# Remodelling a nanobody against a DUF1492 protein

A tyrosine projects from a helical surface of the DUF1492 domain-containing protein of *Lentilactobacillus hilgardii*, with acidic and basic side chains around it. This was the site for a nanobody whose sequence was varied one design at a time. All structures and effects on binding described here came from computational prediction, not from experiment.

Target, possibly a single domain of the protein: MMKKISAKQQRAIDALKHDSDNQLLIQKLQWESTNTDHGDQIENNPQLRDLIYTHEVIKHCLANTSAPTRAIITDMYLHQSDLNTEGIAQKLHMTRRTLYNRRKKFLDELIRLLG

Starting nanobody: QVQLQESGGGLVQAGGSLTLSCAVSGLTPSIKQLGWFRQAPGKEREFVAAIILRGDLLYYTDSVKGRFTISRDNAKNTVFLQMNSLKPEDTAVYYCAAAGTYLNEYFKRPENIDYWGQGTQVTVSS

The two are predicted to dock like this:
């Protein structure tokens, strides 16, 4: 049976899955802020500021974790593999238990920083 | 009005350590990052380190990673730069900086900084 994912874990997973789309949106709005007369609103929009902070937290967590953990998070959420979890674990030369433990540690820190 | 005042600069031998402080007054919720820049004679002001206040997310330029540590004391509204293993190429005026953006890539650009301190000289001798 698959383990139940907590609401906080699901929020963190969703943030990871949407980060590339959110990054593109942030880049577009920054370009508009710099290159158009409509550009003064990016830091004054609370929802956009939360998206920006979420992206910075994800970037920070990825930069401060190990290469095996980055590979797990990349294959599961950022650039999603066609493989199931067992296939990802085999590709990365680790057990499913090791994969889940590394993922949990990463998600716990991400949850803590996202508040 | 946000005001930044650096202290702790001085002359130090190569391999030595120095701690810079930046006292921040008038800090508002609109300020999202605090950090340090430096400017050597004849060179452009360059990014050294930053902290995003919401989660205390830390950033460093590559040449100082492992040697410098940025931190802050929330109770005193003070930002610190601990500089260890100092090299002559670290010689510069160090500036405290504040900006209203969470984006560190924007913070690294001096033109995006909203408030500057007066600067404190750090001189590292051979």
């Amino acid at each position: 049976m698959m383990k139940k994912i907590s609401a906080k874990q699901q929020r963190a997973i969703d943030a990871l899955k949407h980060d590339s789309d959110n990054q593109l949106l942030i880049q577009k709005l920054q370009w508009e802020s710099t290159n158009t007369d409509h550009g003064d609103q990016i830091e004054n929009n609370p929802q956009l500021r939360d998206l920006i902070y979420t992206h910075e937290v994800i970037k920070h967590c990825l930069a401060n974790t190990s290469a095996p953990t980055r590979a797990i998070i990349t294959d599961m959420y950022l650039h999603q593999s066609d493989l199931n979890t067992e296939g990802i674990a085999q590709k990365l030369h680790m057990t499913r238990r090791t994969l889940y433990n590394r993922r949990k540690k990463f998600l716990d820190e991400l949850i803590r920083l996202l508040g | 009005q946000v005001q930044l005042q650096e202290s702790g600069g001085g002359l130090v031998q190569a391999g030595g350590s120095l701690t810079l402080s930046c006292a921040v007054s008038g800090l508002t919720p609109s300020i999202k990052q605090l950090g340090w820049f430096r400017q050597a004679p004849g060179k452009e002001r360059e990014f050294v380190a930053a902290i995003i206040l919401r989660g205390d997310l830390l950033y460093y330029t590559d040449s100082v990673k492992g040697r410098f540590t940025i931190s802050r004391d929330n109770a005193k509204n003070t930002v610190f730069l601990q500089m260890n293993s100092l090299k002559p190429e670290d010689t510069a005026v160090y500036y405290c900086a504040a900006a209203g953006t969470y984006l560190n890539e924007y913070f690294k650009r001096p033109e995006n900084i909203d408030y500057w301190g007066q600067g404190t000289q750090v001189t590292v001798s051979s």

Residues are numbered sequentially along each chain, without an antibody numbering scheme. The tyrosine, target Y53, lay against the binder's CDR2 and CDR3 loops, with target R49, D50, E56 and H60 close by. Each design was made from, and compared with, the best one so far, called the parent sequence.

## Design 1: Position 103

The first replacement was L to D at position 103 in CDR3, where leucine had rested against target I26, Q30 and I52. It was predicted to be highly beneficial, and this design became the parent sequence.

Binder D103 gave up those contacts and lay near the like charge of target E56, which hardly explains a gain. In CDR2, however, the L58 backbone now hydrogen-bonded to target H60, and binder Y59 packed against target E56 and H60. Removing the leucine may have let that loop settle more closely.

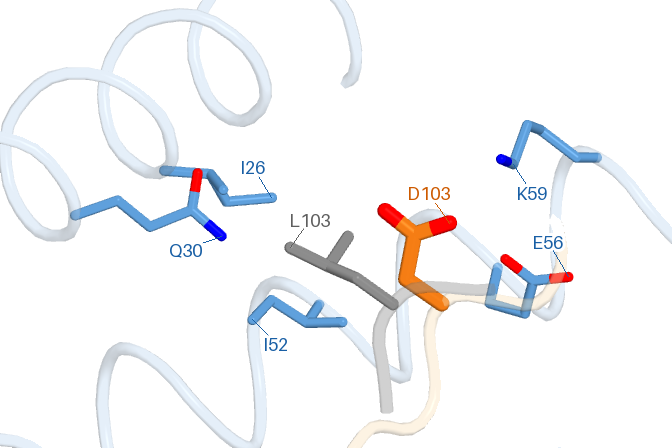
L to D at binder position 103 is shown near target I26, Q30, I52 and E56, with the old side chain gray, the new one orange and target residues blue. These views use one predicted model apiece and draw its polar contacts as dashes; the text goes by what most predictions agree on, which may be fewer bonds.

## Design 2: Position 57

CDR2 received L to V at position 57. The leucine had reached across target E56, V57, H60 and L113. The modelled interaction got much weaker, and the parent sequence was kept.

Of these partners, valine touched only H60. The pose shifted, and binder L58 lost its backbone hydrogen bond. Valine is also hydrophobic, but it is shorter and branches nearer the backbone, so it probably could not span the patch.

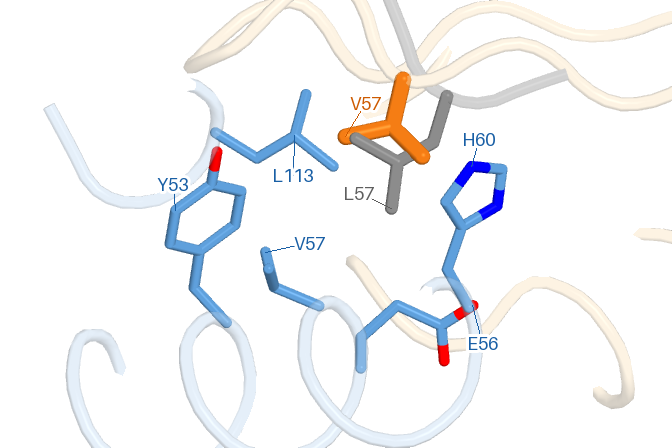
L to V at binder position 57 is shown with target E56, V57, H60 and L113.

## Design 3: Positions 54 and 102

This design combined R to F at position 54 with Y to W at position 102. The arginine had formed a salt bridge with target D50, besides packing and a backbone hydrogen bond with target Y53. The tyrosine had lain against target R49 and Y53. The pair was computed to be very unfavorable and was discarded.

No reliable binding arrangement emerged. Lost charge pairing or crowding by the larger tryptophan could each have been responsible.

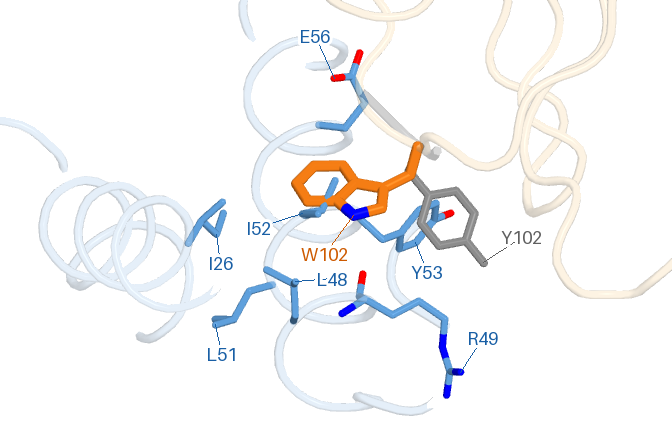
Y to W at binder position 102 is overlaid on the parent's pose near target R49, I52 and Y53.

## Design 4: Positions 54 and 104

Next came R to K at position 54, the partner of target D50 and Y53, with N to I at position 104, whose backbone had hydrogen-bonded to target E56. The effect was predicted to be neutral, leaving the parent sequence in place.

Lysine still packed against target Y53 but made no salt bridge, while isoleucine leaned on target E56. The bridge was apparently dispensable in this combination, perhaps because lysine kept a long, positive side chain near the acidic D50.

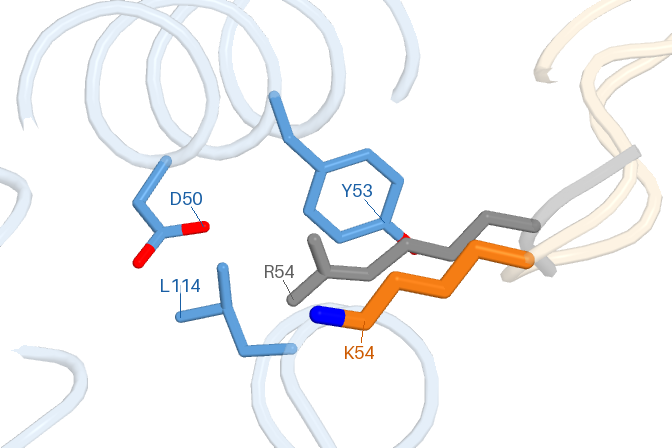
R to K at binder position 54 is shown beside target D50 and Y53.

## Design 5: Positions 54 and 58

R to I at position 54 was paired with L to S at position 58. The old residues had engaged target D50 and Y53 and, through the L58 backbone, target H60. The product was expected to be a far weaker binder and was not retained.

It could not be placed dependably on the target. Isoleucine offers no charge to D50, and serine may have loosened the loop, but the two effects could not be separated.

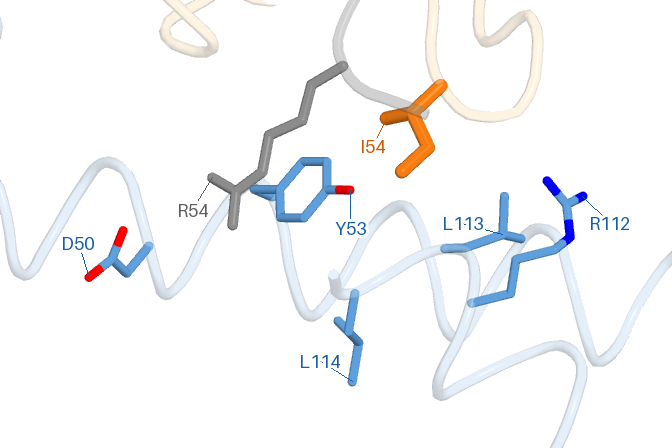
R to I at binder position 54 is shown near target D50, Y53 and L113.

## Design 6: Positions 54 and 59

Here R to M at position 54, facing target D50 and Y53, accompanied Y to H at position 59. That tyrosine had hydrogen-bonded to target E56 and packed against E56 and H60. Together the replacements were predicted to be strongly deleterious, so neither was kept.

The pose was again uncertain. Methionine is long but uncharged, and histidine may have been too short to reproduce the tyrosine's hydrogen bond.

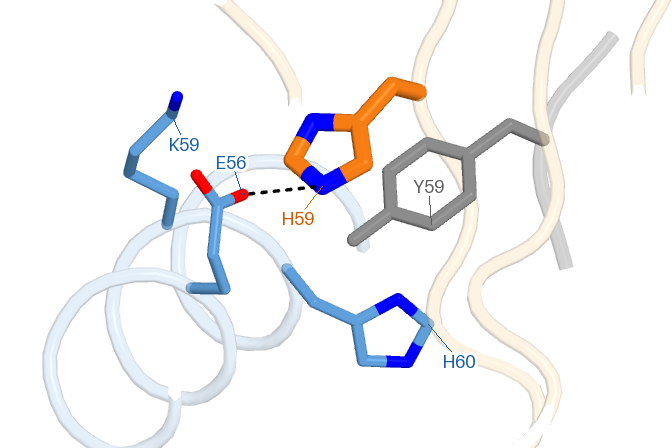
Y to H at binder position 59 is shown with target E56, K59 and H60.

## Design 7: Positions 52 and 102

The replacements were I to R at position 52 and Y to R at position 102. Both old residues had touched target Y53, the isoleucine also meeting target E56 and the tyrosine target R49. The modelled interaction weakened greatly, and the parent sequence stood.

No convincing complex was obtained. Long, charged side chains may have fitted poorly around the target's aromatic ring, and binder R102 could have been repelled by target R49.

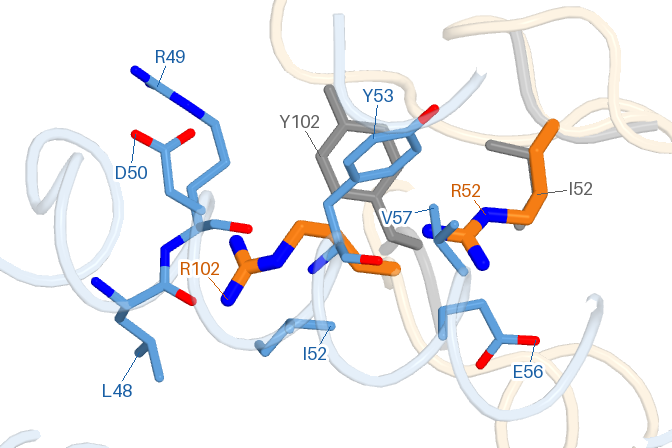
I to R at binder position 52 and Y to R at position 102 are overlaid on the parent's pose near target R49, Y53 and E56.

## Design 8: Positions 29 and 32

In CDR1, P to S at position 29 was combined with K to D at position 32. The proline had no stable partner, and the lysine sat near the like charge of target R49. This design was expected to be a stronger binder and became the parent sequence.

Binder D32 formed a salt bridge with target R49, while S29 made no lasting contact. Binder Y102 gained a hydrogen bond to R49 and binder L57 reached target Y53, although the backbone bond from position 104 to target E56 disappeared. Turning repulsion into attraction was the likely advantage, but the serine might have contributed.

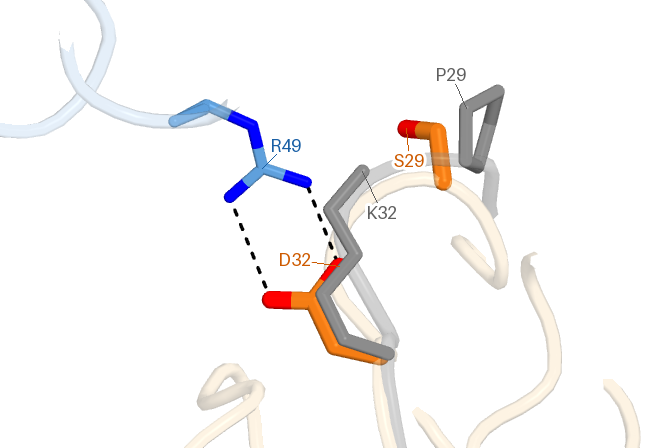
K to D at binder position 32 and P to S at position 29 are shown with target R49.

## Design 9: Positions 104 and 105

N to I at position 104 was made alongside E to D at position 105. The asparagine now only grazed target E56, and the glutamate had no regular contact. The computed effect was neutral, and the parent sequence was unchanged.

Isoleucine packed against target E56 and aspartate formed a salt bridge with target K59, while binder L57 lost touch with target Y53. Exposed ion pairs compete with water, which may be why this one brought no net gain.

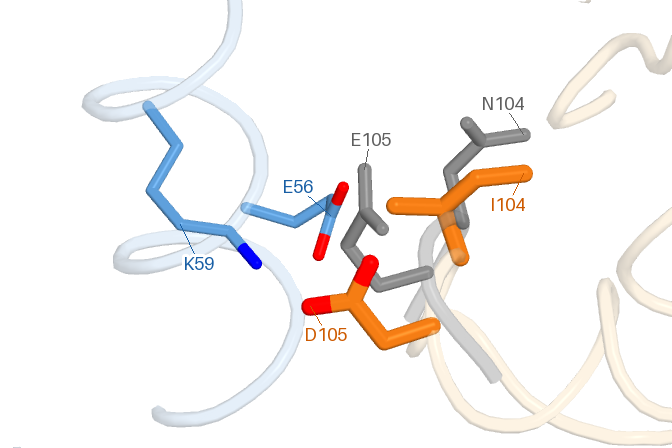
N to I at binder position 104 and E to D at position 105 are shown with target E56 and K59.

## Design 10: Position 104

N to I at position 104 was then made alone, replacing the residue that brushed target E56. The modelled interaction stayed about as strong, so the replacement was not adopted.

Isoleucine added packing and a backbone hydrogen bond to target E56, but binder L57 again lost target Y53. These changes may have offset each other.

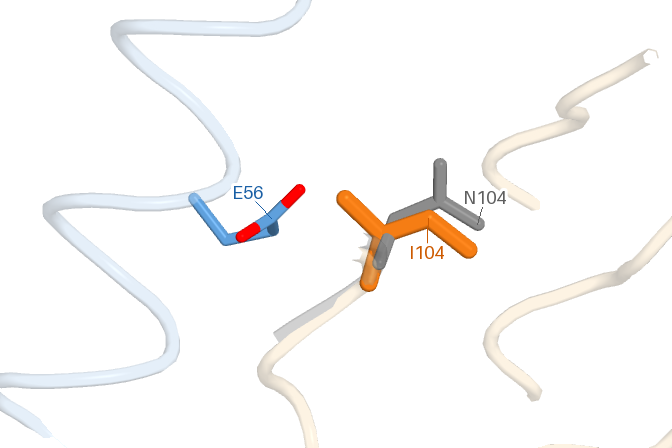
N to I at binder position 104 is shown beside target E56.

## Design 11: Positions 99 and 101

This design carried A to S at position 99 and T to G at position 101. Neither old residue consistently touched the target, although the threonine had hydrogen-bonded to target E43 in the starting design. The pair was predicted to be neutral and was set aside.

The new residues made no persistent contacts either, which probably accounted for the tolerance.

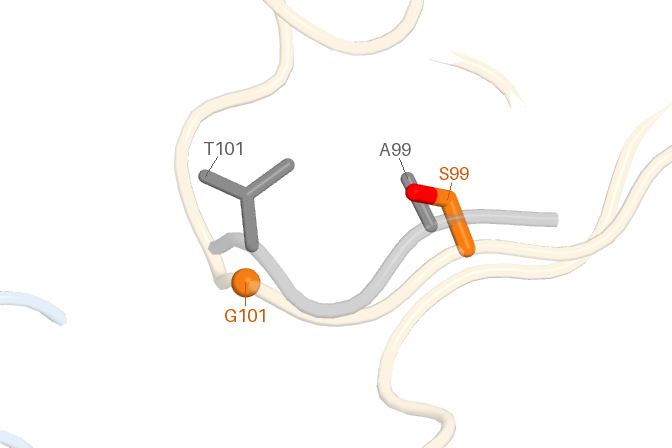
A to S at binder position 99 and T to G at position 101 are shown, with no target residue near enough to draw.

## Design 12: Position 103

D to H at position 103 removed the negative charge lying near target E56. The replacement was computed to be unfavorable, and aspartate stayed.

Histidine hydrogen-bonded to target Q30 and packed against target I52, but binder L58 and Y59 lost their hold on target H60. The original leucine had shown a similar pattern. Engaging Q30 and I52 from this position thus seemed to draw CDR2 away from H60.

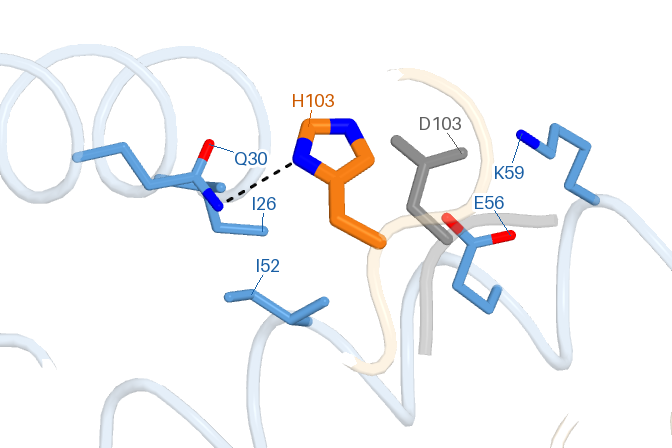
D to H at binder position 103 is shown with target I26, Q30, I52 and E56.

## Design 13: Positions 32 and 104

D to K at position 32, the salt-bridge partner of target R49, was combined with N to I at position 104, in light contact with target E56. A weaker binder was expected, and the parent sequence was retained.

Lysine lay against target R49, bringing like charges together, and isoleucine packed on target E56. Because the isoleucine alone had been neutral in design 10, the loss most likely arose at position 32.

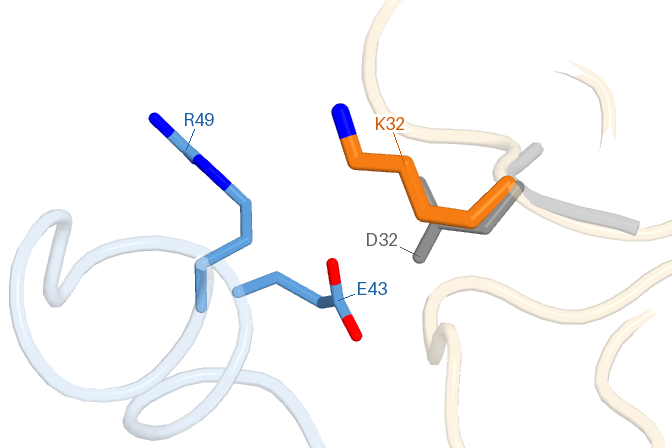
D to K at binder position 32 is shown near target E43 and R49.

## Design 14: Positions 57 and 58

L to T at position 57 was joined by L to K at position 58. The first leucine had covered target Y53, E56, V57, H60 and L113, and the backbone of the second had bonded to H60. The prediction was severely deleterious, and both leucines were kept.

The model found no trustworthy pose. Threonine is shaped like the valine of design 2 and is more polar, so poor coverage was a plausible cause, though the lysine may also have interfered.

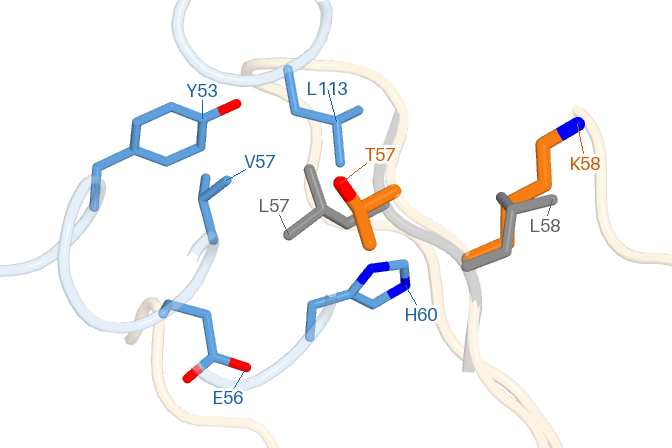
L to T at binder position 57 and L to K at position 58 are overlaid on the parent's pose near target Y53, V57, H60 and L113.

## Design 15: Positions 101 and 104

T to G at position 101 was paired with N to F at position 104. The threonine had lacked a stable contact, and the asparagine had scarcely met target E56. The modelled interaction got stronger, making this the parent sequence.

Glycine skimmed target E43 and R49, and the F104 backbone hydrogen-bonded to target E56. Isoleucine had made that bond without benefit, so the contacts did not explain the gain. Glycine's neutral showing in design 11 hinted at a role for phenylalanine, but neither replacement was tested alone.

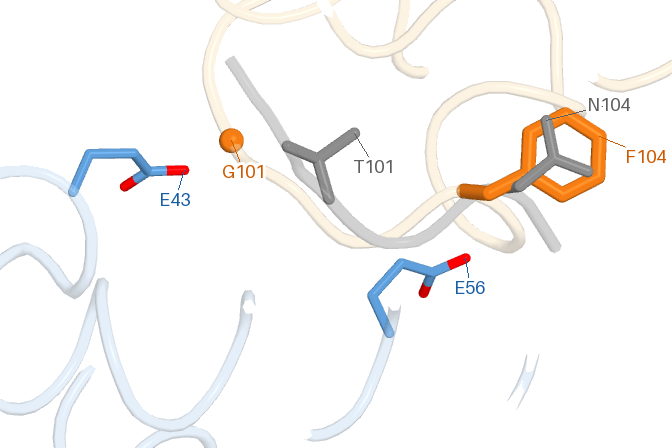
T to G at binder position 101 and N to F at position 104 are shown with target E43 and E56.

## Design 16: Positions 52 and 101

I to M at position 52 was combined with G to N at position 101. The isoleucine had packed against target E56, and the glycine had lain just within reach of target E43 and R49. This combination was computed to be highly unfavorable and was dropped.

Methionine touched target Y53 and E56, and asparagine grazed target Q30 and I52. CDR1 gained contacts, but binder G55 lost its backbone bond to target Y53, and binder L57 lost Y53 and E56. Either larger side chain might have unseated CDR2.

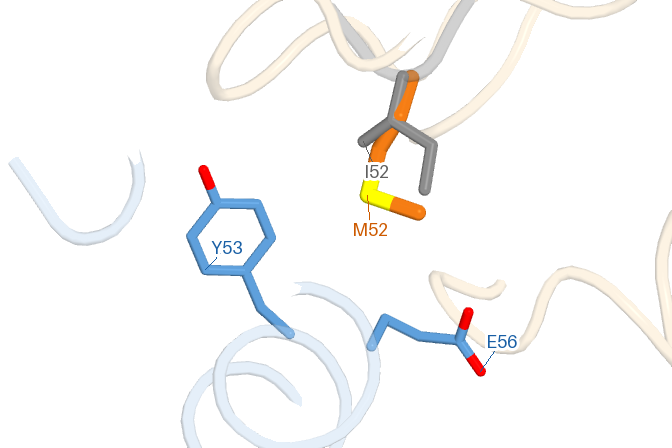
I to M at binder position 52 is shown with target Y53 and E56.

## The resulting nanobody

Design 15 was the best overall, with a confidently modelled interface and far stronger predicted binding than the start. It carried the new residues S29, D32, G101, D103 and F104.

Final sequence: QVQLQESGGGLVQAGGSLTLSCAVSGLTSSIDQLGWFRQAPGKEREFVAAIILRGDLLYYTDSVKGRFTISRDNAKNTVFLQMNSLKPEDTAVYYCAAAGGYDFEYFKRPENIDYWGQGTQVTVSS

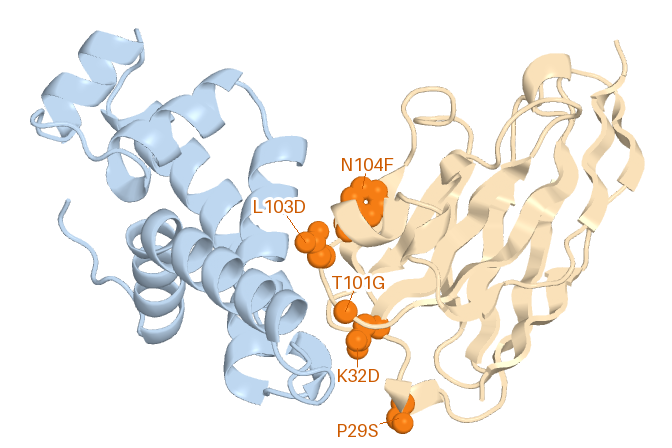
The final complex is shown with the target pale blue, the binder pale orange and side chains that differ from the start as orange spheres.

## What the predictions favored at this site

CDR2 carried much of the interface. The predictions favored leucine at binder position 57, long and hydrophobic enough to stretch from target Y53 to H60 and L113. Around it, binder I52 and Y59 met target E56, while the G55 and L58 backbones bonded to target Y53 and H60. A long, positive side chain appeared to suit position 54, opposite target D50, although uncharged alternatives were tried only alongside other replacements.

Target R49 was best served by an acidic residue at binder position 32, with binder Y102 supplying packing and a hydrogen bond. In CDR3, the predictions preferred aspartate at position 103 and the combination of G101 and F104.

They argued against short, branched residues at binder position 57, a positive charge facing target R49, and side chains at position 103 that reached target Q30 and I52 at the apparent expense of CDR2's contact with H60.